# Shaping a minibinder for a spore cortex-lytic protein

The target is a spore cortex-lytic protein, or possibly one domain of it, from an Oscillospiraceae bacterium. The site is mostly a surface of strands, with contributions from loops and a helix.

Target sequence: MAEQGFITARVFSTDAQLPIEGANVTISQPSQNGTQLLASRLTDRNGNISPIAVDTPDRSESLQAGTPAPFTLVDITVDYPGYERILVENAQVFSGIVTQQNLVLIPLQERPQAWNLTEIFQVSAQNL

Starting binder, 91 residues: DEERKMRAVLAFLMTYIWHLKQQKKAASEDDEDEKAALGFIIYLIREIAEEIEYSGDFSERTLRALSELFRENGLKTFADLLDDLIEEVFQ

The predicted pose of the binder on its target:
Amino acid sequence: MAEQGFITARVFSTDAQLPIEGANVTISQPSQNGTQLLASRLTDRNGNISPIAVDTPDRSESLQAGTPAPFTLVDITVDYPGYERILVENAQVFSGIVTQQNLVLIPLQERPQAWNLTEIFQVSAQNL
Amino acid sequence: DEERKMRAVLAFLMTYIWHLKQQKKAASEDDEDEKAALGFIIYLIREIAEEIEYSGDFSERTLRALSELFRENGLKTFADLLDDLIEEVFQ
């Protein structure tokens, strides 16, 4: 039987723990074609997302000793206009476990408007 | 709030541009046709995002057209997730 683990996230903007509503949290995995998107969620008024279910290996298919707890690796991105992208690589998701990510977004270096979305998307803290 | 919805759409488009650029990097080693198609889609998403940011106006029709473009180009997961966003924002 297939097993599942879960990812939750809580997104804040500053040291004052101010939640960010409307940040896009995306779960992905590497693939032959670069990246496979699995899910995307917007943060709510408290900076939380609905839990994302991630398929994990089914431990029942291996009855032998030495099999580690099943997990799956995912990458997590967080985007919000005017803030540096967060990328968490190789986050482990374990069967039956809810893993919470506490993520703090850092404002991009002072540009009064985000008029160059291409450059901003590619470079966190770009010296623009 | 309309500003919050606009920011959510922009955040979503920022994410899509980044992921499509990763796919384009992987494709650029082997397939010029796929690279060109991804480049065009990235260009369109940037134009949409810039228009939304400039005008403050965004339409369900434009986003649904983008979703269909994703499906036509074999980007089913991008289309599905965008459809979910559209339902959340415009419902």

The structures and binding effects described here are plausible, but all are computed rather than measured.

The binder's helix 1 runs across the site, meeting target residues that include Glu21, Asn24, Leu37, Asp79 and Arg85. Its helix 4 covers target Leu37, Ala39 and Leu42. Each round alters the baseline, the best design so far, and is compared with it.

## Round 1: Leu81Ala

Binder Leu81, in helix 4, rests on target Leu37 and Ala39. What happens when it shrinks to alanine?

Result: Predicted binding is weaker. Ala81 only grazes target Leu37 and Ser40, and the binder shifts. Leucine probably supplies nonpolar bulk that a methyl group cannot replace.

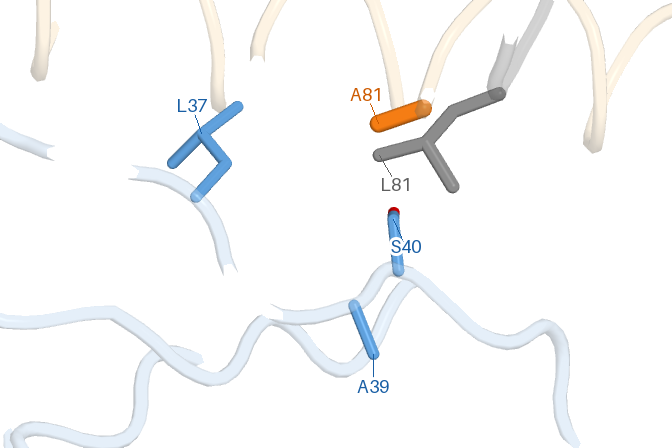
Leu81Ala beside target Leu37, Ala39 and Ser40, with the old side chain gray, the new one orange and target residues blue. In every panel, a dashed line is a polar contact in that particular model; only those that persist from model to model count as bonds in the text.

## Round 2: Lys21Met

Binder Lys21, in helix 1, has no lasting contact with the target. Does swapping it for uncharged methionine matter?

Result: The change is predicted to weaken binding. Methionine finds no steady partner either, so the contacts do not explain the loss.

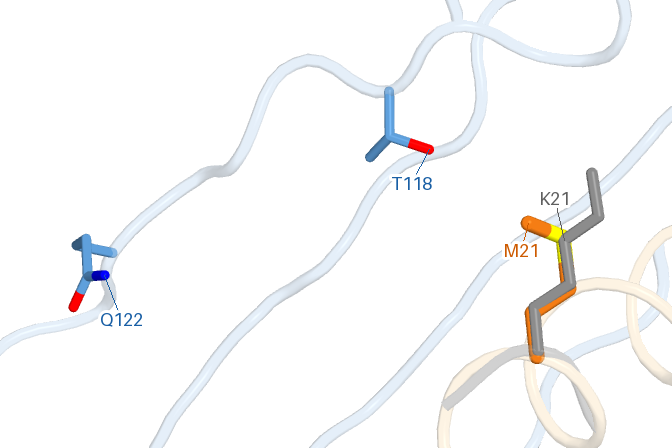
Lys21Met with target Thr118 and Gln122.

## Round 3: Leu10Val

In helix 1, binder Leu10 just brushes target Pro81. How does the shorter valine fare?

Result: Predicted binding is much weaker. Val10 meets target Trp115, while binder Arg7 loses target Tyr80. That loss, or valine's lower preference for helices, may contribute.

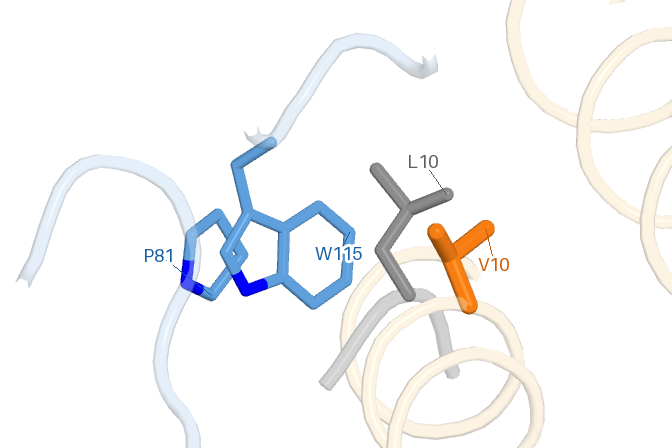
Leu10Val with target Pro81 and Trp115.

## Round 4: His19Ile

Binder His19, in helix 1, lies against target Thr26, Thr35 and Leu37. What does isoleucine do here?

Result: It is predicted to strengthen binding and enters the baseline. The binder shifts, with Ile19 against target Thr35 and Leu37. A nonpolar side chain probably suits the leucine and the threonine's methyl group better than a polar ring does.

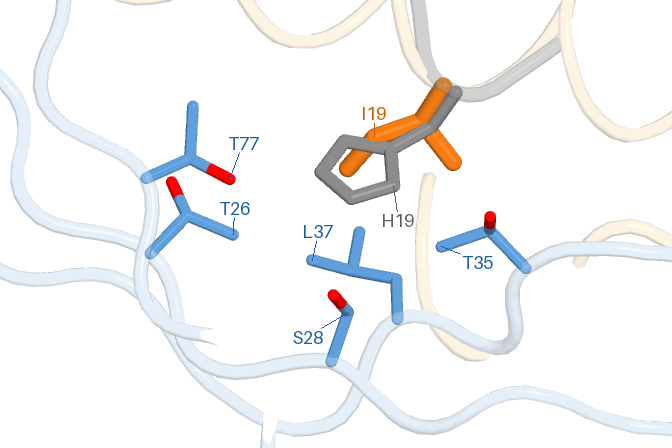
His19Ile with target Thr26, Thr35 and Leu37.

## Round 5: Gln22Arg

Binder Gln22, in helix 1, skims target Gly34 and Thr35. What follows from a longer, charged arginine?

Result: Predicted binding is essentially unchanged, and glutamine stays. Arg22 hydrogen-bonds to target Thr35, perhaps only trading one bond to water for another to protein.

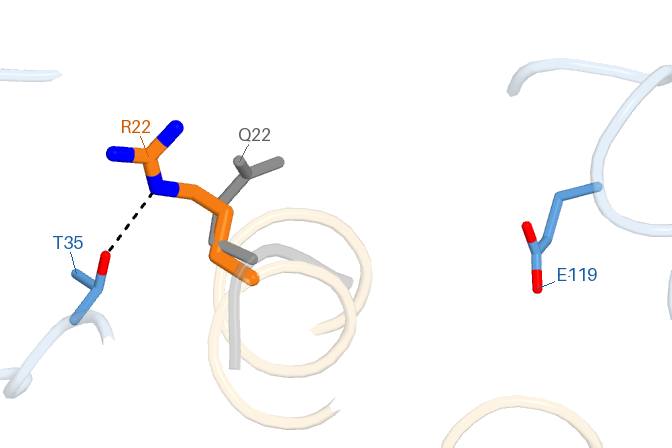
Gln22Arg with target Thr35 and Glu119.

## Round 6: Ala11Gln

Binder Ala11, in helix 1, lightly touches target Gly22, Asn24, Asp79, Tyr80 and Pro81. What if it becomes glutamine?

Result: Predicted binding is far weaker, and the binder can no longer be placed reliably. With so many close neighbors, the position probably lacks room for a long side chain.

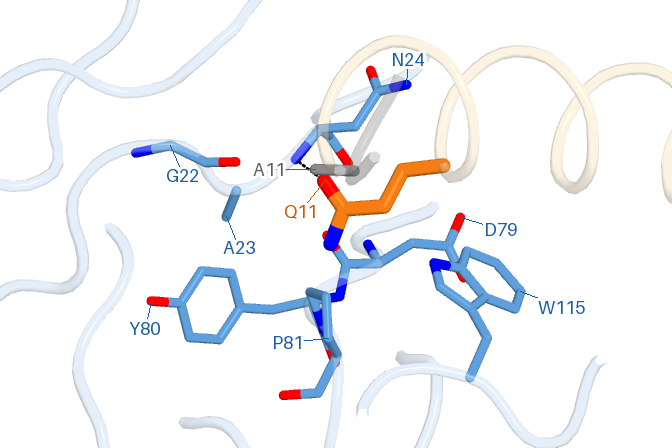
Ala11Gln among target Gly22, Asn24, Asp79, Tyr80 and Pro81.

## Round 7: Met14Phe

Binder Met14, in helix 1, lies across target Asp79, Tyr80 and Pro81, and its backbone hydrogen-bonds to target Arg85. How does phenylalanine compare?

Result: It is predicted to weaken binding greatly. Phe14 keeps the backbone bond and target Pro81 but loses the other packing. A rigid ring seems less able to follow this surface than flexible methionine.

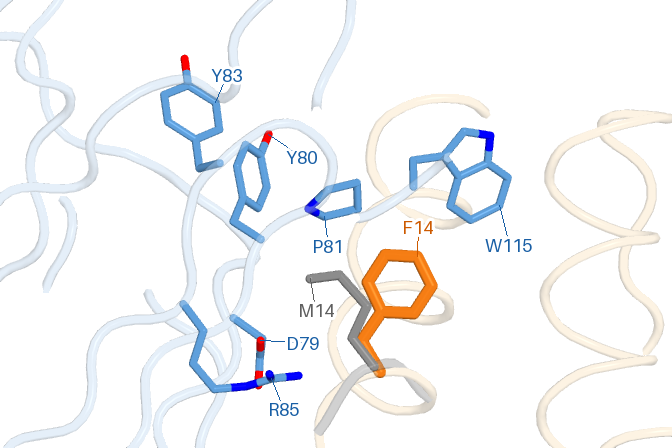
Met14Phe with target Asp79, Tyr80, Pro81 and Arg85.

## Round 8: Gln23Met

Binder Gln23, in helix 1, hydrogen-bonds to the backbone of target Thr35. What is the effect of methionine?

Result: Predicted binding is about the same, so the baseline stands. Met23 merely grazes target Asn33, Gly34 and Thr35. Elsewhere, binder Ile19 loses target Leu37 and binder Arg7 bonds to target Tyr80. The original bond may be worth little, or its loss may be offset.

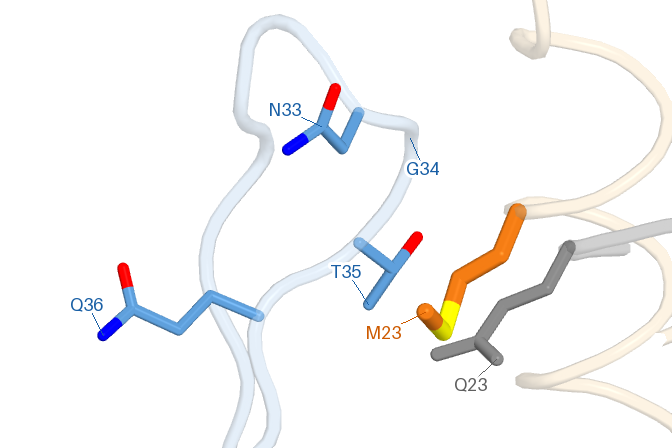
Gln23Met with target Asn33, Gly34 and Thr35.

## Round 9: Thr15Met + Trp18Asp + Glu53Trp

In the binder's helix 1, Thr15 hydrogen-bonds to target Asn24 and Asp79 and touches target Thr26, while Trp18 rests on target Arg85 and Leu87. Binder Glu53, in helix 2, has no steady partner. What happens when all three change?

Result: Predicted binding is far weaker, with no dependable bound arrangement. Removing both threonine's hydroxyl and tryptophan's broad ring is a likely cause, though no change is isolated.

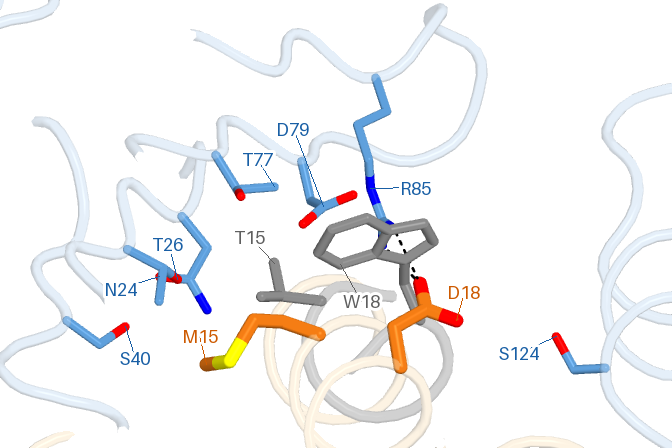
Thr15Met + Trp18Asp with target Asn24, Thr26, Asp79 and Arg85.

## Round 10: Ala8Val

Binder Ala8, in helix 1, sits against target Leu42. How does a slightly larger nonpolar residue do?

Result: Valine is predicted to weaken binding sharply. The binder adopts a different placement, where Val8 has no steady target contact. The original fit may be too close for a branched side chain.

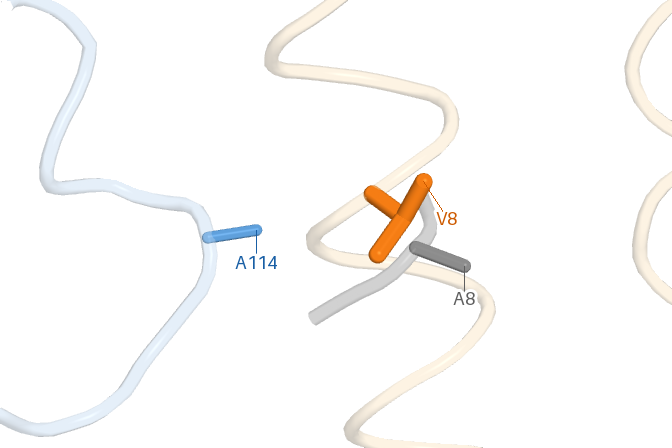
Ala8Val with target Ala114, the old binder laid onto the new pose.

## Round 11: Leu10Val + Gln23Arg + Glu50Asp

Binder Leu10 now rests on target Pro81, binder Gln23 bonds to target Thr35's backbone, and binder Glu50, in helix 2, makes no lasting contact. What does this combination do?

Result: Predicted binding is weaker. Val10 and Arg23 keep those contacts, and Arg23 adds packing against target Gly34 and Thr35. However, binder Ile19 and Ala26 lose target Leu37 and Asn33, respectively. Round 3 makes valine a plausible contributor.

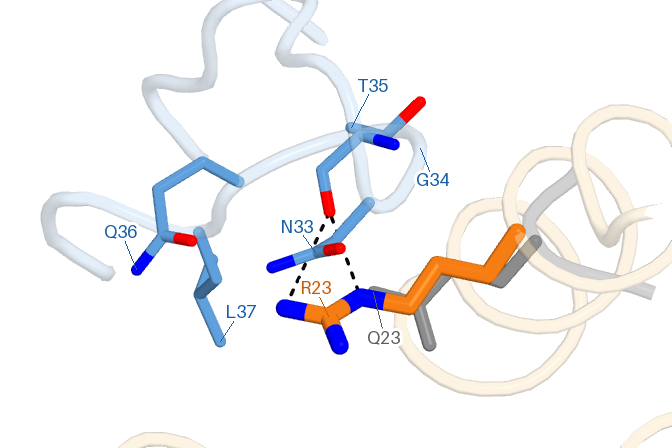
Gln23Arg with target Asn33, Gly34, Thr35 and Leu37.

## Round 12: Arg4Leu + Ala11Ser

Binder Arg4, in helix 1, lies against target Glu21 and forms a salt bridge with it. Binder Ala11 grazes the surface around target Gly22 and Asn24. What do leucine and serine bring?

Result: Predicted binding is stronger, and both join the baseline. Leu4 still touches target Glu21, without the salt bridge. Ser11 hydrogen-bonds to target Gly22's backbone and nestles against target Ala23 and Asn24. Binder Gln22 and Glu53 also gain contact with target Thr35 and Trp115, respectively. Serine appears small enough to fit while adding a bond, but the credit belongs to the pair.

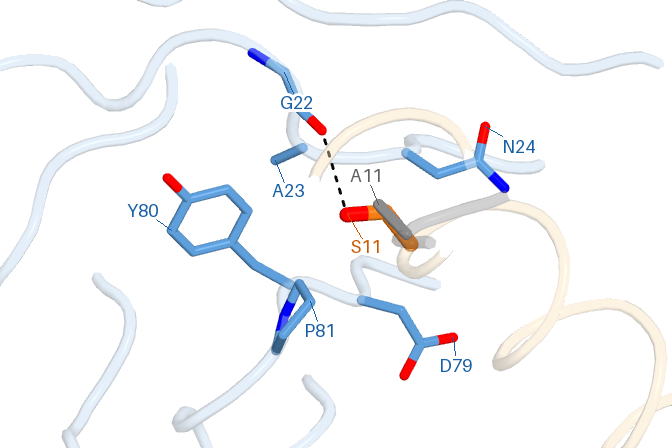
Ala11Ser with target Gly22, Ala23 and Asn24.

## Round 13: Trp18Phe + Leu85Asp

Binder Trp18 covers target Arg85 and Leu87, and binder Leu85, in helix 4, meets target Leu42. What comes of a smaller ring and a new charge?

Result: The pair is predicted to weaken binding greatly. Phe18 contacts target Thr77 and Arg85 but loses Leu87, while Asp85 trades target Leu42 for a hydrogen bond to target Ser40. Lost nonpolar packing may outweigh the new contacts.

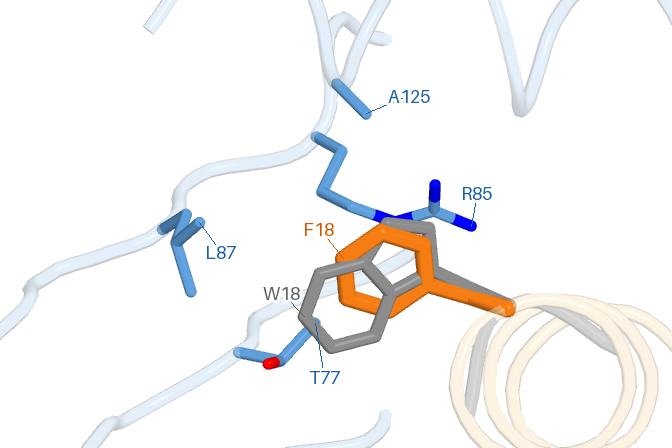
Trp18Phe with target Thr77, Arg85 and Leu87.

## Round 14: Leu4Phe + Phe12Val + Ala49Leu

In the binder's helix 1, Leu4 touches target Glu21, and Phe12 brushes target Asn24 and Ser40. Binder Ala49, in helix 2, meets target Trp115. How does redistributing their bulk work out?

Result: Predicted binding is stronger, and all three are carried forward. Phe4 lies over target Glu21 and Gly22, Val12 settles against target Asn24, and Leu49 has no steady target contact. Helix 1 may fit more closely, although the contributions cannot be separated.

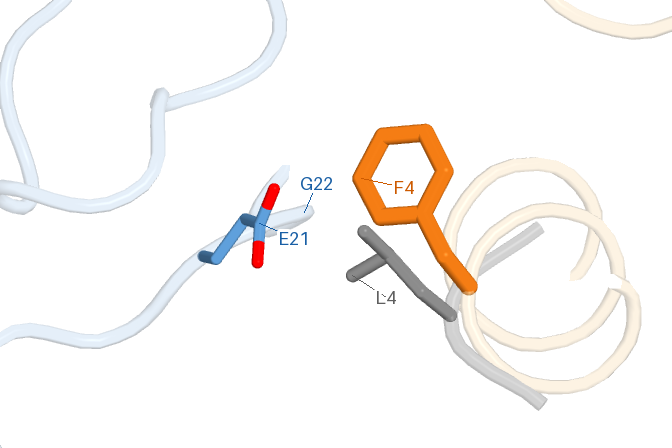
Leu4Phe with target Glu21 and Gly22.

## Round 15: Arg7Lys + Trp18Phe + Leu85Asp

Binder Arg7, in helix 1, leans on target Tyr80. Binder Trp18 covers target Arg85 and Leu87, and binder Leu85 now only skims target Leu42. How does round 13's pair behave alongside lysine?

Result: Predicted binding is again much weaker. Lys7 touches target Tyr80 and Pro81, Asp85 bonds to target Ser40, and Phe18 reaches target Thr77, Arg85 and Leu87. Losing that leucine therefore cannot explain both rounds. The smaller ring or the added charge may be costly, and here binder Ile19 and Gln23 also lose contacts.

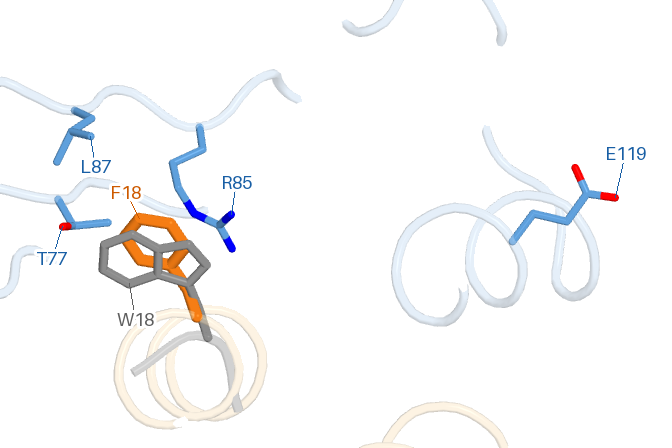
Trp18Phe with target Thr77, Arg85, Leu87 and Glu119.

## Round 16: Trp18Tyr + Ile19His + Leu49Lys

Binder Trp18 contacts target Arg85 and Leu87, binder Ile19 contacts target Thr35 and Leu37, and binder Leu49 has no steady partner. What if all three become more polar?

Result: Together they are predicted to weaken binding severely. The binder shifts, and Tyr18 meets target Thr77 and Arg85 but not Leu87. His19 keeps isoleucine's partners, and Lys49 finds none. Undoing round 4 probably contributes, as may losing tryptophan.

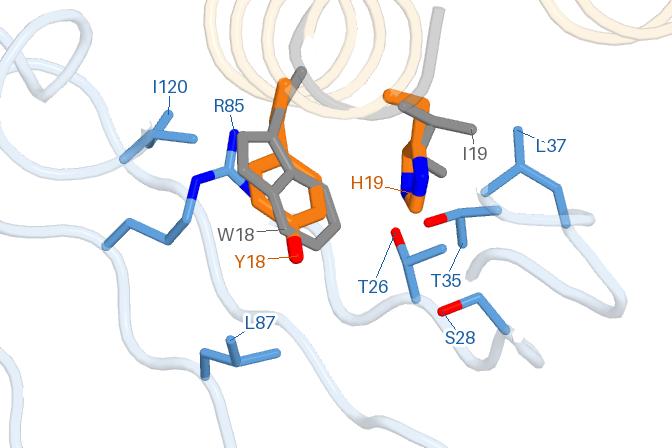
Trp18Tyr + Ile19His with target Thr35, Leu37, Arg85 and Leu87.

## Round 17: Ser11Lys + Glu53Asp + Thr77Arg

Binder Ser11 bonds to target Gly22's backbone, binder Glu53 now lacks a steady contact, and binder Thr77, in helix 4, touches target Leu37. What do these charged replacements do?

Result: Predicted binding is far weaker, and the binder's placement becomes uncertain. Lysine probably overfills position 11, as glutamine seems to, though the other changes may share responsibility.

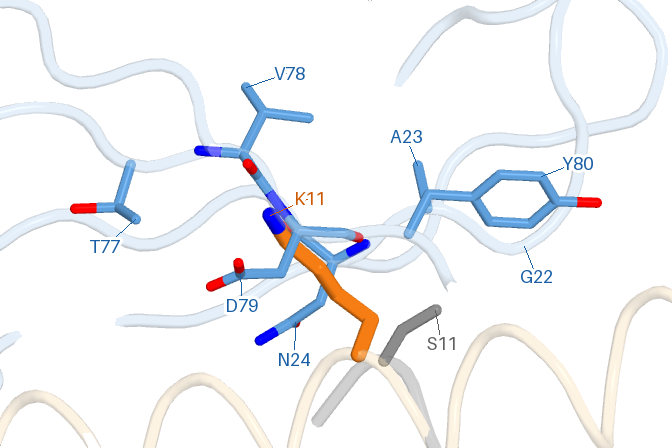
Ser11Lys with target Gly22, Ala23, Asn24 and Asp79, the variant laid onto the earlier design's pose.

## Round 18: Tyr16Phe + Ile19Val + Leu81Asn

Binder Tyr16, in helix 1, joins binder Ile19 and Leu81 around target Leu37. What happens when this cluster is altered?

Result: Predicted binding is weaker. Of the three, only Phe16 still reaches that leucine. Val19 keeps target Thr35, and Asn81 hydrogen-bonds to target Ser40's side chain and backbone. These bonds apparently do not repay the lost nonpolar cover.

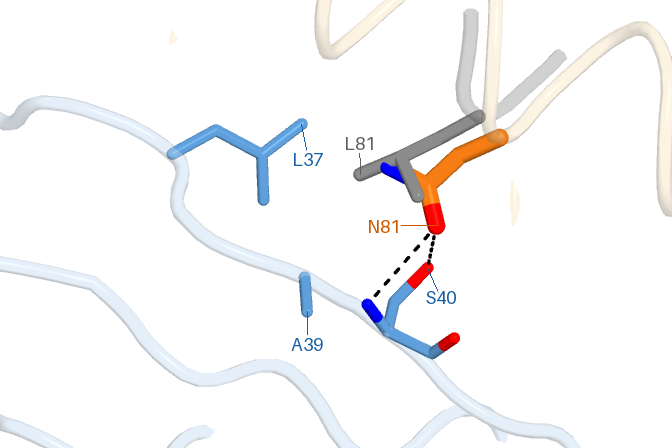
Leu81Asn with target Leu37, Ala39 and Ser40.

## Round 19: Lys21Asp + Glu50Asn + Phe78Met

Binder Lys21 and Glu50 have no lasting target contacts, while binder Phe78, in helix 4, rests on target Leu37. What is the effect of replacing them?

Result: Predicted binding is roughly unchanged, and the baseline stays. Met78 keeps target Leu37, Asn50 grazes target Phe121, and Asp21 has no steady partner. Position 78 seems to tolerate another large nonpolar residue, though opposing effects could cancel.

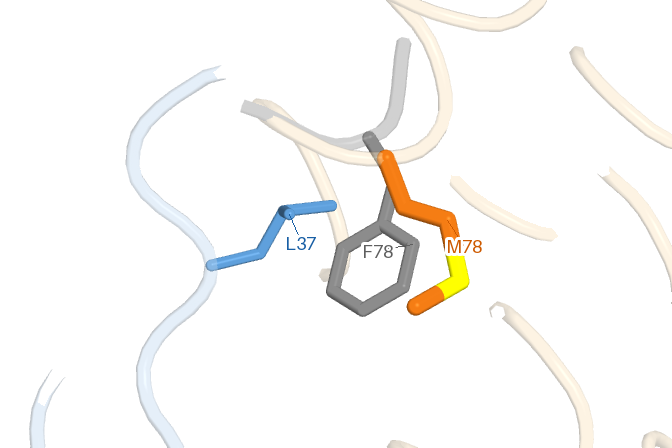
Phe78Met with target Leu37.

## The best design

The best design comes from round 14, and its predicted binding is much stronger than that of the starting binder, with a confidently modelled interface. It carries Arg4Phe + Ala11Ser + Phe12Val + His19Ile + Ala49Leu.

Final sequence: DEEFKMRAVLSVLMTYIWILKQQKKAASEDDEDEKAALGFIIYLIREILEEIEYSGDFSERTLRALSELFRENGLKTFADLLDDLIEEVFQ

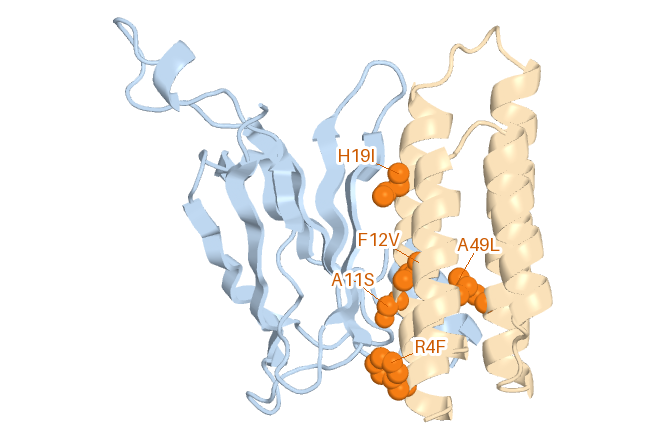
The final complex, with the target pale blue, the binder pale orange and side chains that differ from the start as orange spheres.

## What this target wants from a binder

The predictions favor a closely fitting helix 1, with small residues at binder positions 8 and 11: alanine beside target Leu42, and serine bonded to target Gly22's backbone. They favor keeping flexible Met14 across target Asp79 to Pro81. They also support Thr15's hydroxyl for target Asn24 and Asp79, and Trp18's broad ring for target Arg85 and Leu87, although these two are changed only in combinations. Binder Phe4 and Val12 are likewise supported only as part of a group.

Around target Leu37, the predictions favor nonpolar cover, especially from binder Ile19 and Leu81, with binder Tyr16, Thr77 and Phe78 completing the cluster.

They argue against valine at binder positions 8 and 10, long side chains at 11, phenylalanine at 14, and shrinking Leu81. Extra hydrogen bonds to target Thr35 or Ser40 come with no predicted gain, and designs that exchange leucine for a bond to that serine have weaker predicted binding.